Researcher: How does an antibody hold a surface crowded with lysines and arginines, whose charged tips favor water while their long stems offer something to pack against? That is the problem at this site on the transcriptional antiterminator RfaH from Polynucleobacter.

The target sequence is: MNWYVIHTKPRQEFRAQENLQNQGFEVYLPTISKEVIRSKSLEAKPEPLFARYLFIQLDQLHSNWFPIRSTRGVHQMLRFGMNTDPVKVPNELLELIKEQAKSFGQTTQKIFESNEQVMIQEGPMKGLSGSFQEIQQQANGEMRAMVLIDLLGKLQKIQVPVATLSKLH

The starting antibody Fv is: VH: EVQLVESGGGLVQPGRSLRLSCAASGFTFSSYDMHWVRQVPGKGLEWVSGIEDNSGNTGYVKSVKGRFTISRDNAKNSLYLQMNSLRAEDTALYYCVKFPEYDDDDYGDDSWGQGTLVTVSS VL: DIQMTQSPSTLSASVGDRVTITCRASQSISDYLAWYQQKPGKAPKFLIYKADTLGRGTPSRFSGSGDGTEFSLTISSLQPDDFATYYCLELLSMSNTFGQGTKVEIK

Modelled complex:
Amino acid sequence: MNWYVIHTKPRQEFRAQENLQNQGFEVYLPTISKEVIRSKSLEAKPEPLFARYLFIQLDQLHSNWFPIRSTRGVHQMLRFGMNTDPVKVPNELLELIKEQAKSFGQTTQKIFESNEQVMIQEGPMKGLSGSFQEIQQQANGEMRAMVLIDLLGKLQKIQVPVATLSKLH
Amino acid sequence: EVQLVESGGGLVQPGRSLRLSCAASGFTFSSYDMHWVRQVPGKGLEWVSGIEDNSGNTGYVKSVKGRFTISRDNAKNSLYLQMNSLRAEDTALYYCVKFPEYDDDDYGDDSWGQGTLVTVSS
Amino acid sequence: DIQMTQSPSTLSASVGDRVTITCRASQSISDYLAWYQQKPGKAPKFLIYKADTLGRGTPSRFSGSGDGTEFSLTISSLQPDDFATYYCLELLSMSNTFGQGTKVEIK
């Protein structure tokens, strides 16, 4: 049993994963959590770590390779150069990728509640704390939080990137 | 504006062949999967066949597999359905369809043609 | 191939009623599920994409839910314009299977 690389169609990594799994293949799609707006709150949603790539475990002698390239969402099995077999992924590299994906997936897709105390970790407002109010998505797709802070004895509403906030306990 | 115009329907005898065409305009045809869907008047929708944008992967409902062949010509913005060995149960209105593509940012629009009627009767 | 089973086949309801139509897939299709509305003599009209995302121009009284194998379409307050047949469609596999349809009749 070896691991190989699947090149997917753009933005169809999860479709390819689901279709391959439904055929009984063992696949690994590395993901990270990304924040999205839902009803003015931030929710975690998986996103591919490597756009257009996932890994599939196959036995050269016993696996039925034929249906892979005709699976919806799959573009091809990855090959390099002329006269090449499909690219094999060393197990050591795959374990490194799994560790890196686990690290990124645990880094902070924080879900904040209204009026929760937060601290700003980056930018010109670094070090200030306040209460989380709501999230808004900007026209450019950026997620910004409305935070109520105490500035010189007055409460002020400010917008900051959601990624700069942490919970304060 | 997206337009899909089907042609090639008509009355044919069982066992004969017919070729449906669909002329597409108003979008980048080569970027989208394309499909044929049929409907017997007064009955439900049935997906018949589909073809991927660039890979040439095709799919067929079991009742037409081996008899129908979907194809496309991206240079002519055209979709085709070659229907061989036609049967009475193939009688239906045939739609050329672009389904929404899966996309997190864009809900995707679909488009349906007006349909072309195929009648298989002796 | 993936089979889609819709329920009920027909329902009768009054204006203002809350109506729910269900769709079950024979295997997981994640959120690759769309809902269509079709009125007599017309081509189907797109309503919902990704199981729960309203299409452009879809009235807010429509909502979708579900993931995996079980899905529903809800009309929160049925209007006279909602008399139609509704279809679910799986968009995961190359077969793109429709459900058999649910006819909504308004009393």
């Amino acid at each position: 049993m070896n691991w190989y690389v699947i090149h997917t169609k753009p933005r169809q990594e999860f479709r390819a994963q689901e279709n391959l799994q439904n055929q009984g293949f063992e696949v690994y799609l590395p993901t990270i959590s990304k924040e999205v707006i839902r009803s003015k709150s931030l929710e975690a949603k998986p996103e591919p770590l490597f756009a257009r790539y996932l890994f599939i475990q196959l036995d050269q002698l016993h696996s039925n390779w034929f249906p892979i390239r005709s699976t919806r969402g799959v573009h091809q099995m990855l090959r390099f150069g002329m006269n090449t077999d499909p690219v094999k992924v060393p197990n050591e590299l795959l374990e490194l990728i799994k560790e890196q994906a686990k690290s990124f997936g645990q880094t902070t897709q924080k879900i904040f509640e209204s009026n929760e105390q937060v601290m700003i970790q980056e930018g010109p407002m670094k070090g200030l704390s306040g209460s989380f109010q709501e999230i808004q998505q900007q026209a450019n797709g950026e997620m910004r939080a409305m935070v109520l802070i105490d500035l010189l004895g007055k409460l002020q509403k400010i917008q900051v990137p959601v990624a700069t906030l942490s919970k304060l306990h | 504006e997206v337009q899909l115009v089907e042609s090639g329907g008509g009355l044919v005898q069982p066992g004969r062949s017919l070729r449906l065409s669909c002329a597409a305009s108003g979008f980048t045809f080569s970027s989208y999967d394309m499909h044929w869907v049929r409907q017997v008047p007064g009955k439900g929708l049935e997906w018949v066949s589909g073809i991927e944008d660039n890979s040439g992967n095709t799919g067929y409902v079991k009742s037409v597999k081996g008899r129908f062949t979907i194809s496309r010509d991206n240079a002519k913005n055209s979709l085709y359905l070659q229907m061989n060995s036609l049967r009475a149960e193939d009688t239906a209105l045939y739609y050329c369809v672009k389904f929404p593509e899966y996309d997190d940012d864009d809900y995707g629009d679909d488009s349906w043609g007006q349909g072309t009627l195929v009648t298989v009767s002796s | 191939d993936i089979q889609m089973t819709q329920s009920p086949s027909t329902l009768s309801a009054s204006v203002g009623d809350r109506v729910t139509i269900t769709c079950r897939a024979s295997q997981s299709i994640s959120d690759y599920l769309a809902w269509y509305q079709q009125k007599p003599g017309k081509a189907p009209k797109f309503l919902i994409y990704k199981a729960d995302t309203l299409g452009r121009g879809t009235p807010s009284r429509f909502s979708g839910s579900g993931d995996g194998t079980e899905f529903s379409l809800t009309i929160s307050s049925l209007q006279p314009d909602d008399f139609a047949t509704y279809y679910c469609l799986e968009l995961l596999s190359m077969s793109n299977t429709f459900g058999q349809g649910t006819k909504v009749e308004i009393k």

Modeller: All structures and binding effects here come from prediction, with no laboratory measurement behind them. Numbering runs sequentially along each chain, and the starting design is the current lead.

Researcher: The first mutant has light-chain asparagine in place of Ser28, aspartate in place of Ser93 and tyrosine in place of Asn96. Ser28 hydrogen-bonds to target Glu18, and the other two to target Arg72, Ser93 through its backbone. Is predicted binding up, down or flat?

Modeller: Far down, with no reliable pose. Tyrosine may crowd Arg72, but the mutations cannot be judged separately.

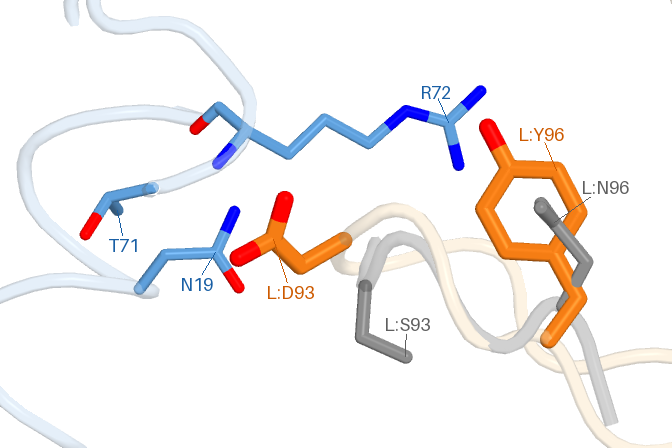
Light-chain Asp93 and Tyr96 overlaid on the earlier pose near target Asn19, Thr71 and Arg72, with old side chains gray, new ones orange and target residues blue. Here and below, any dashes link polar atoms that lie close in one sampled model; the text follows the consensus of the predictions, so the two can differ.

Researcher: Rate asparagine in place of heavy-chain Asp33, with proline in place of light-chain Leu92. Asp33 forms salt bridges with target Lys9 and Arg72. Leu92 lies against target Arg15, Glu18 and Asn19, its backbone bonding to Asn19.

Modeller: Most likely very harmful, and the predicted placement is uncertain. Asparagine removes a charge and proline constrains the backbone; either could matter.

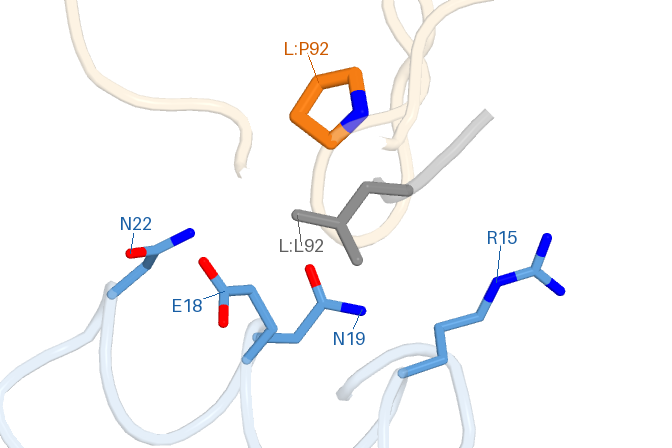
Light-chain Pro92 overlaid on the earlier pose near target Arg15, Glu18 and Asn19.

Researcher: Would asparagine in place of heavy-chain Glu101, with glutamate in place of light-chain Leu92, hurt the grip? Glu101 only grazes target Gln12 and Arg15, while Leu92 rests on that helix.

Modeller: Yes, predicted binding weakens greatly, and no dependable pose emerges. An acid near target Glu18 may be repelled.

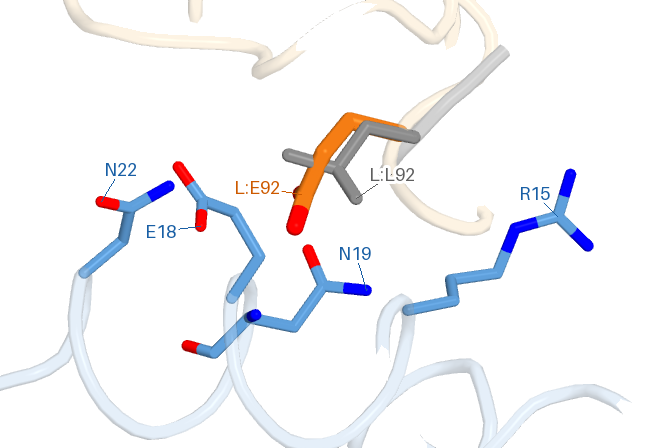
Light-chain Glu92 overlaid on the earlier pose near target Arg15, Glu18 and Asn19.

Researcher: Should light-chain tyrosine in place of Ser30, which brushes target Glu18, and phenylalanine in place of the helix-packing Leu92 bind worse than the current lead?

Modeller: Yes, far worse in the prediction, without a trustworthy pose. Two added rings may be too much bulk here.

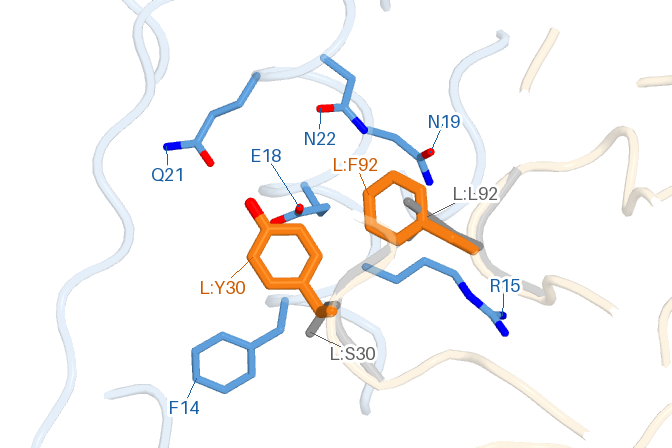
Light-chain Phe92 and Tyr30 overlaid on the earlier pose near target Phe14, Arg15 and Glu18.

Researcher: Do light-chain aspartate in place of Ser28 and valine in place of Ser30 make binding less effective? The first serine bonds to target Glu18, and the second skims it.

Modeller: Yes, much less effective as modelled, and the pose is unresolved. Plausibly Glu18 prefers hydroxyls to another acid and a nonpolar group.

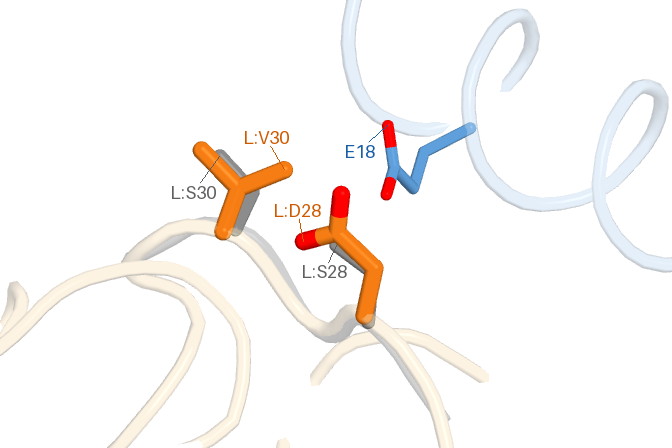
Light-chain Val30 and Asp28 overlaid on the earlier pose near target Glu18.

Researcher: Take heavy-chain asparagine in place of both Tyr102 and Asp106, plus aspartate in place of light-chain Met94. Tyr102 grazes target Arg11 and Arg15, Asp106 has no lasting contact, and Met94 leans on target Arg72. Up, down or flat?

Modeller: Predicted binding is up, and this becomes the current lead. Asn102 packs against Arg11, Asn106 stays free, and Asp94 only brushes target Ser70 and Arg72. Heavy-chain Asp33 and Asp103 lose their salt bridges to Arg72 and Arg11, respectively, and light-chain Ser28 loses its bond to Glu18. The contacts do not readily explain the gain.

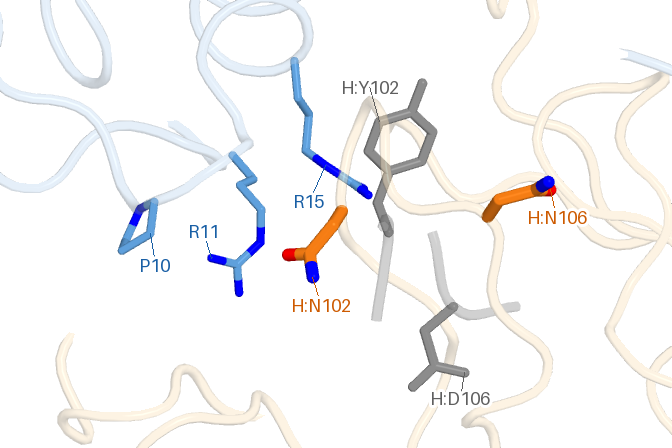
Heavy-chain Asn102 and Asn106 with target Pro10, Arg11 and Arg15.

Researcher: Rate threonine in place of heavy-chain Asp103, with glutamate in place of light-chain Ser30. Asp103 bonds to the backbone of target Glu13, Phe14 and Arg15, though close to Glu13's like charge. Ser30 now rests against target Glu18.

Modeller: Very harmful by prediction, leaving no credible pose. Aspartate suits the exposed amides at a helix's start, so threonine may cap it less well, and Glu30 may repel Glu18.

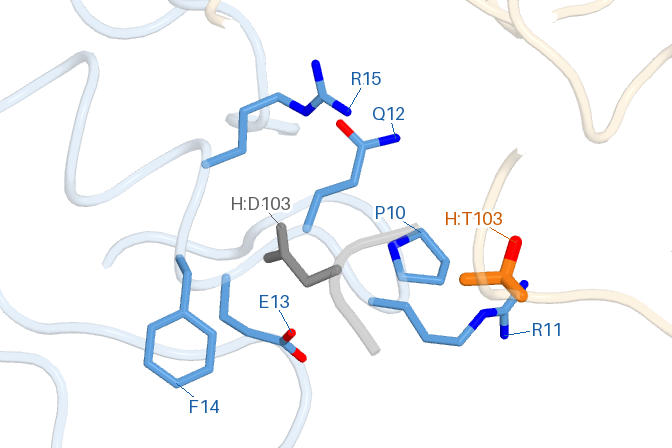
Heavy-chain Thr103 overlaid on the earlier pose near target Arg11, Glu13, Phe14 and Arg15.

Researcher: Would tryptophan in place of heavy-chain Asp105, with light-chain tyrosine in place of Asp52 and valine in place of Leu91, hurt the grip? Asp105 has no stable contact, Asp52 pairs with target Arg38, and Leu91's backbone bonds to target Arg15.

Modeller: Yes, modelled binding falls sharply. With no reliable pose, the cause is unclear.

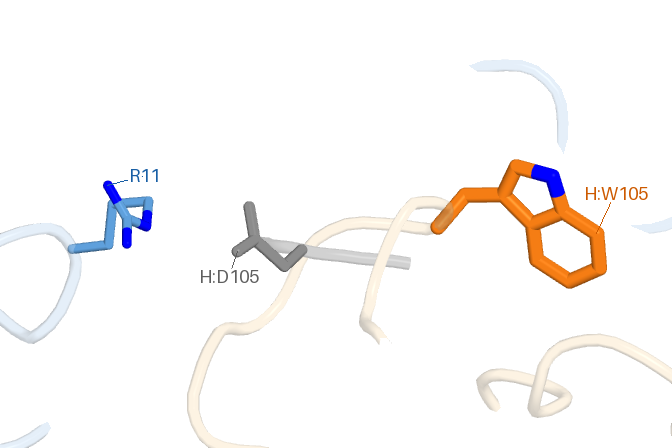
Heavy-chain Trp105 overlaid on the earlier pose near target Arg11.

Researcher: Should tryptophan in place of heavy-chain Asn57, with tyrosine in place of light-chain Asp52, bind worse? Asn57 touches target Ser70 and bonds to its backbone, while Asp52 has that salt bridge to Arg38.

Modeller: No, it is predicted to bind better and becomes the current lead. The pose shifts, setting Trp57 against target Arg72 and Tyr52 against Arg38. Aromatic faces suit arginine's flat charged group, which may explain the gain. Heavy-chain Asp33 lets go of target Lys9, but new hydrogen bonds join heavy-chain Asn54 to Lys9, heavy-chain Glu52 to target Gly73's backbone, and light-chain Gln27 to target Glu18.

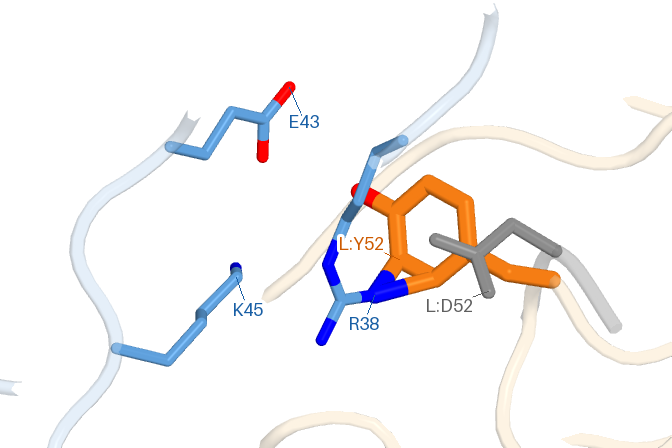
Light-chain Tyr52 with target Arg38, Glu43 and Lys45, the old binder overlaid on the new pose.

Researcher: Do heavy-chain glutamate in place of both Asp53 and Asp104, and tyrosine in place of Trp57, make binding less effective? Asp53 pairs with target Lys9, Asp104 grazes target Arg11, and Trp57 covers Arg72.

Modeller: Yes, far less effective by prediction. Glu53 keeps the Lys9 salt bridge and Glu104 gains one with Arg11, but Tyr57 merely brushes target Ser70, and Gln27's bond disappears. Lost packing on Arg72 may outweigh the extra charge pair.

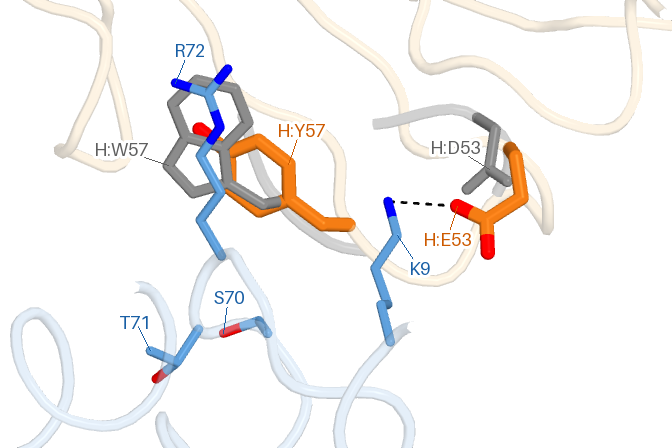
Heavy-chain Tyr57 and Glu53 with target Lys9, Ser70, Thr71 and Arg72.

Researcher: Consider light-chain aspartate in place of Tyr52, which lies on target Arg38, and phenylalanine in place of Leu92, which lies on target Arg15 and Glu18. Up, down or flat?

Modeller: Down, in the prediction. Asp52 restores the salt bridge and Phe92 additionally reaches target Phe14, but heavy-chain Asn54 loses its bond to Lys9. Arg38 may prefer a ring, though phenylalanine could equally be responsible.

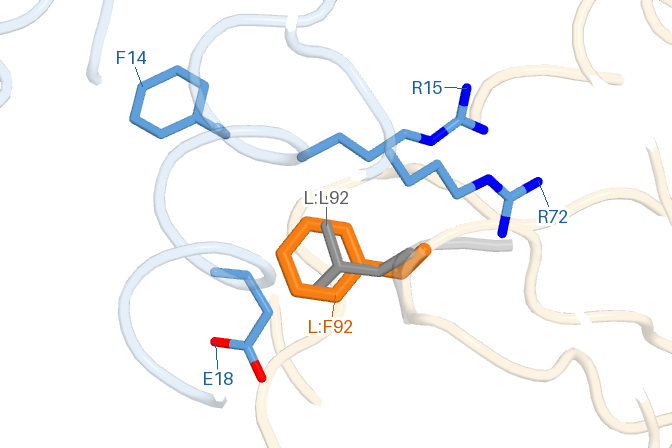
Light-chain Phe92 with target Phe14, Arg15, Glu18 and Arg72.

Researcher: Rate light-chain glycine in place of Tyr52 and aspartate in place of Ser93. Tyr52 covers target Arg38, and Ser93's backbone bonds to target Arg72.

Modeller: Most likely very harmful, with no settled pose predicted. Glycine offers Arg38 no side chain, and Asp93 may bring its charge too near target Glu18.

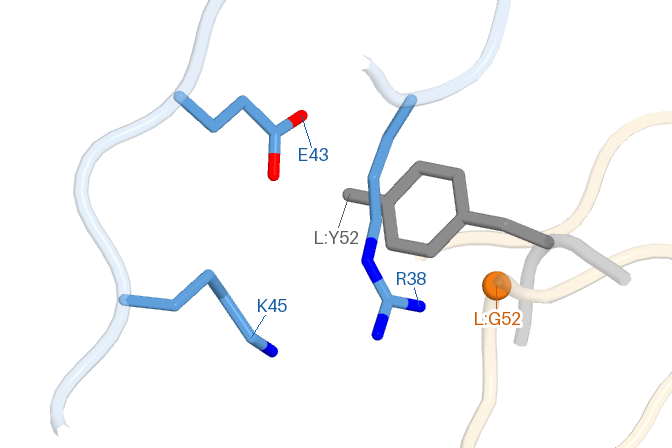
Light-chain Gly52 with target Arg38, Glu43 and Lys45.

Researcher: Would proline in place of heavy-chain Asp53, with arginine in place of light-chain Asn96, hurt the grip? Asp53 pairs with target Lys9, and Asn96 hydrogen-bonds to target Arg72.

Modeller: Yes, a large loss is predicted, and the placement is doubtful. Removing an acid and adding a base probably suits this positive surface poorly.

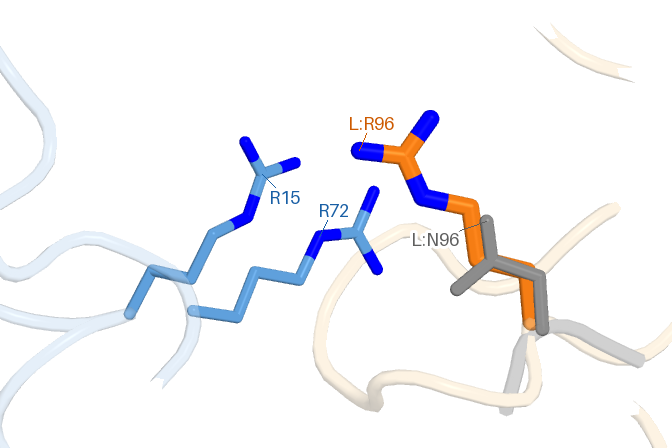
Light-chain Arg96 overlaid on the earlier pose near target Arg15 and Arg72.

Researcher: Should asparagine in place of heavy-chain Trp57, with serine in place of light-chain Asn96, bind worse? Both old residues engage target Arg72, by packing and hydrogen bonding respectively.

Modeller: Yes, it is expected to bind far worse. Ser96 keeps the hydrogen bond, but Asn57 sits on target Ser70 and the pose moves. Heavy-chain Asp33 regains Lys9, while heavy-chain Glu52 and Asn54 lose contacts there. This suggests that tryptophan helps hold the arrangement, although serine may contribute to the loss.

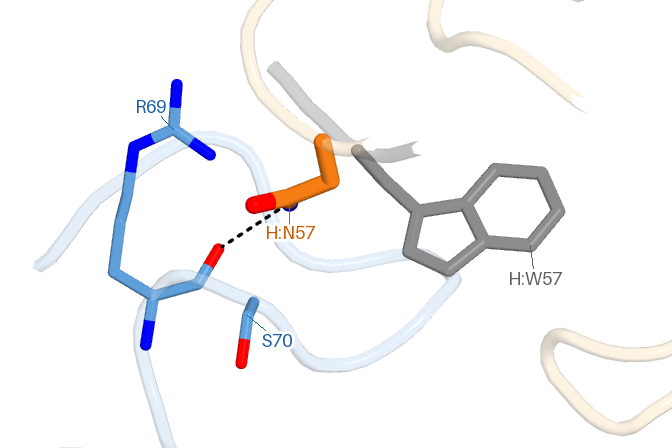
Heavy-chain Asn57 with target Arg69 and Ser70, the old binder overlaid on the new pose.

Researcher: Do aspartate in place of heavy-chain Asn54 and leucine in place of light-chain Ser93 make binding less effective? Asn54 hydrogen-bonds to target Lys9, and Ser93's backbone to target Arg72.

Modeller: No, more effective as modelled, so this becomes the current lead. Asp54 makes a salt bridge with Lys9. Leu93 keeps the backbone bond and packs against target Glu18, and heavy-chain Glu52 now touches Arg72. These gains probably outweigh losing light-chain Gln27's bond to Glu18 and light-chain Tyr32's packing on target Arg15.

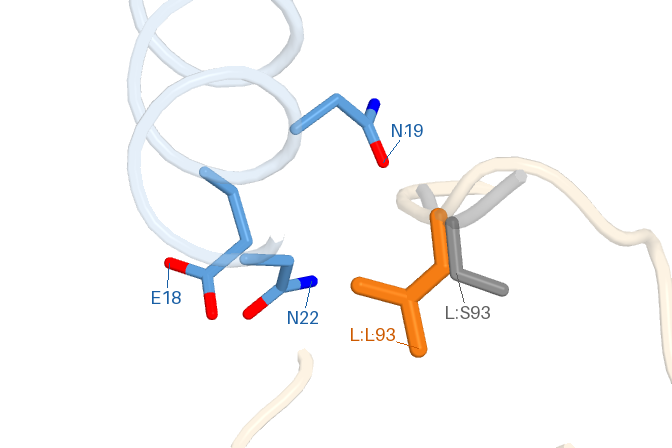
Light-chain Leu93 with target Glu18, Asn19 and Asn22.

Researcher: Take tyrosine in place of heavy-chain Trp57, now against target Thr71 and Arg72, and threonine in place of light-chain Leu92, against target Arg15 and Glu18. Up, down or flat?

Modeller: Predicted binding is far down, with no convincing pose. Both side chains shrink, probably giving up useful packing.

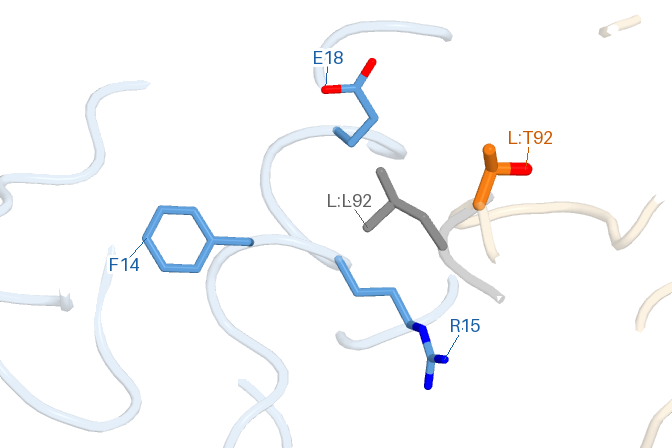
Light-chain Thr92 overlaid on the earlier pose near target Phe14, Arg15 and Glu18.

Researcher: Rate aspartate in place of heavy-chain Asn102, which now just grazes target Arg11, with leucine in place of light-chain Asp94, whose backbone bonds to target Asn19.

Modeller: Most likely harmful to predicted binding. Asp102 packs on Arg11 and bonds to it through its own backbone, while Leu94 trades the Asn19 bond for packing. The contacts give no clear reason.

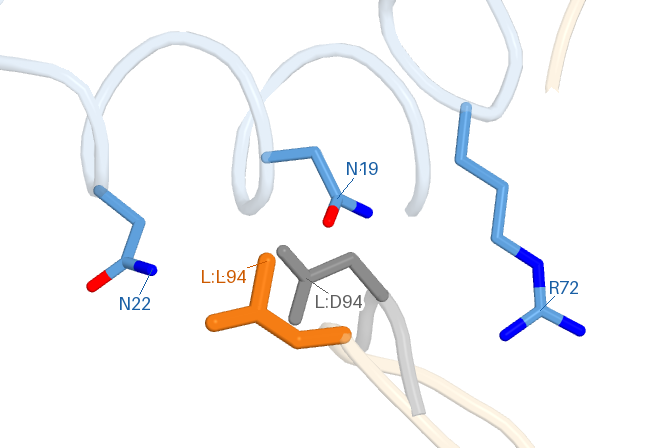
Light-chain Leu94 with target Asn19, Asn22 and Arg72.

Researcher: Which design is best overall, and what does this target want?

Modeller: The current lead, carrying heavy-chain Asp54, Trp57, Asn102 and Asn106 with light-chain Tyr52, Leu93 and Asp94. It is predicted to bind far better than the start, with moderate confidence in its interface.

Its sequence is: VH: EVQLVESGGGLVQPGRSLRLSCAASGFTFSSYDMHWVRQVPGKGLEWVSGIEDDSGWTGYVKSVKGRFTISRDNAKNSLYLQMNSLRAEDTALYYCVKFPENDDDNYGDDSWGQGTLVTVSS VL: DIQMTQSPSTLSASVGDRVTITCRASQSISDYLAWYQQKPGKAPKFLIYKAYTLGRGTPSRFSGSGDGTEFSLTISSLQPDDFATYYCLELLLDSNTFGQGTKVEIK

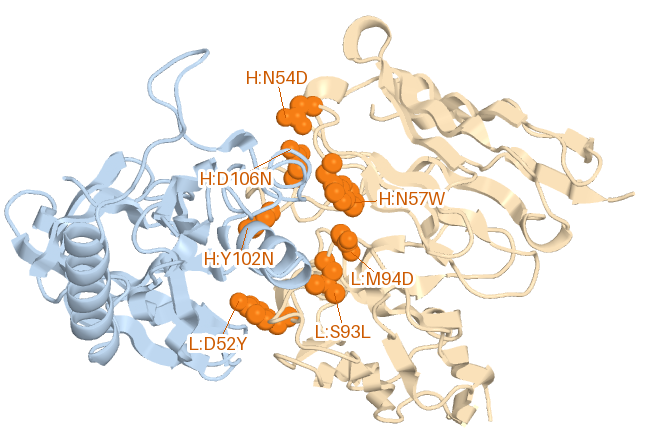
The final complex, with the target pale blue, the binder pale orange and side chains that differ from the start as orange spheres.

Modeller: The predictions favor acids around target Lys9, supplied by heavy-chain Glu52, Asp53 and Asp54. They favor aromatic faces on two arginines: heavy-chain Trp57 on target Arg72 and light-chain Tyr52 on target Arg38. Light-chain Leu92 and Leu93 provide nonpolar packing on the target helix, while the backbone of light-chain residues 91 to 95 bonds to target Arg15, Asn19 and Arg72.

They disfavor mutants that shrink Trp57, replace Leu92, or bring acids near target Glu18 or a base near Arg72, and an extra salt bridge does not guarantee a gain. Because every mutation came with others, each preference remains an inference.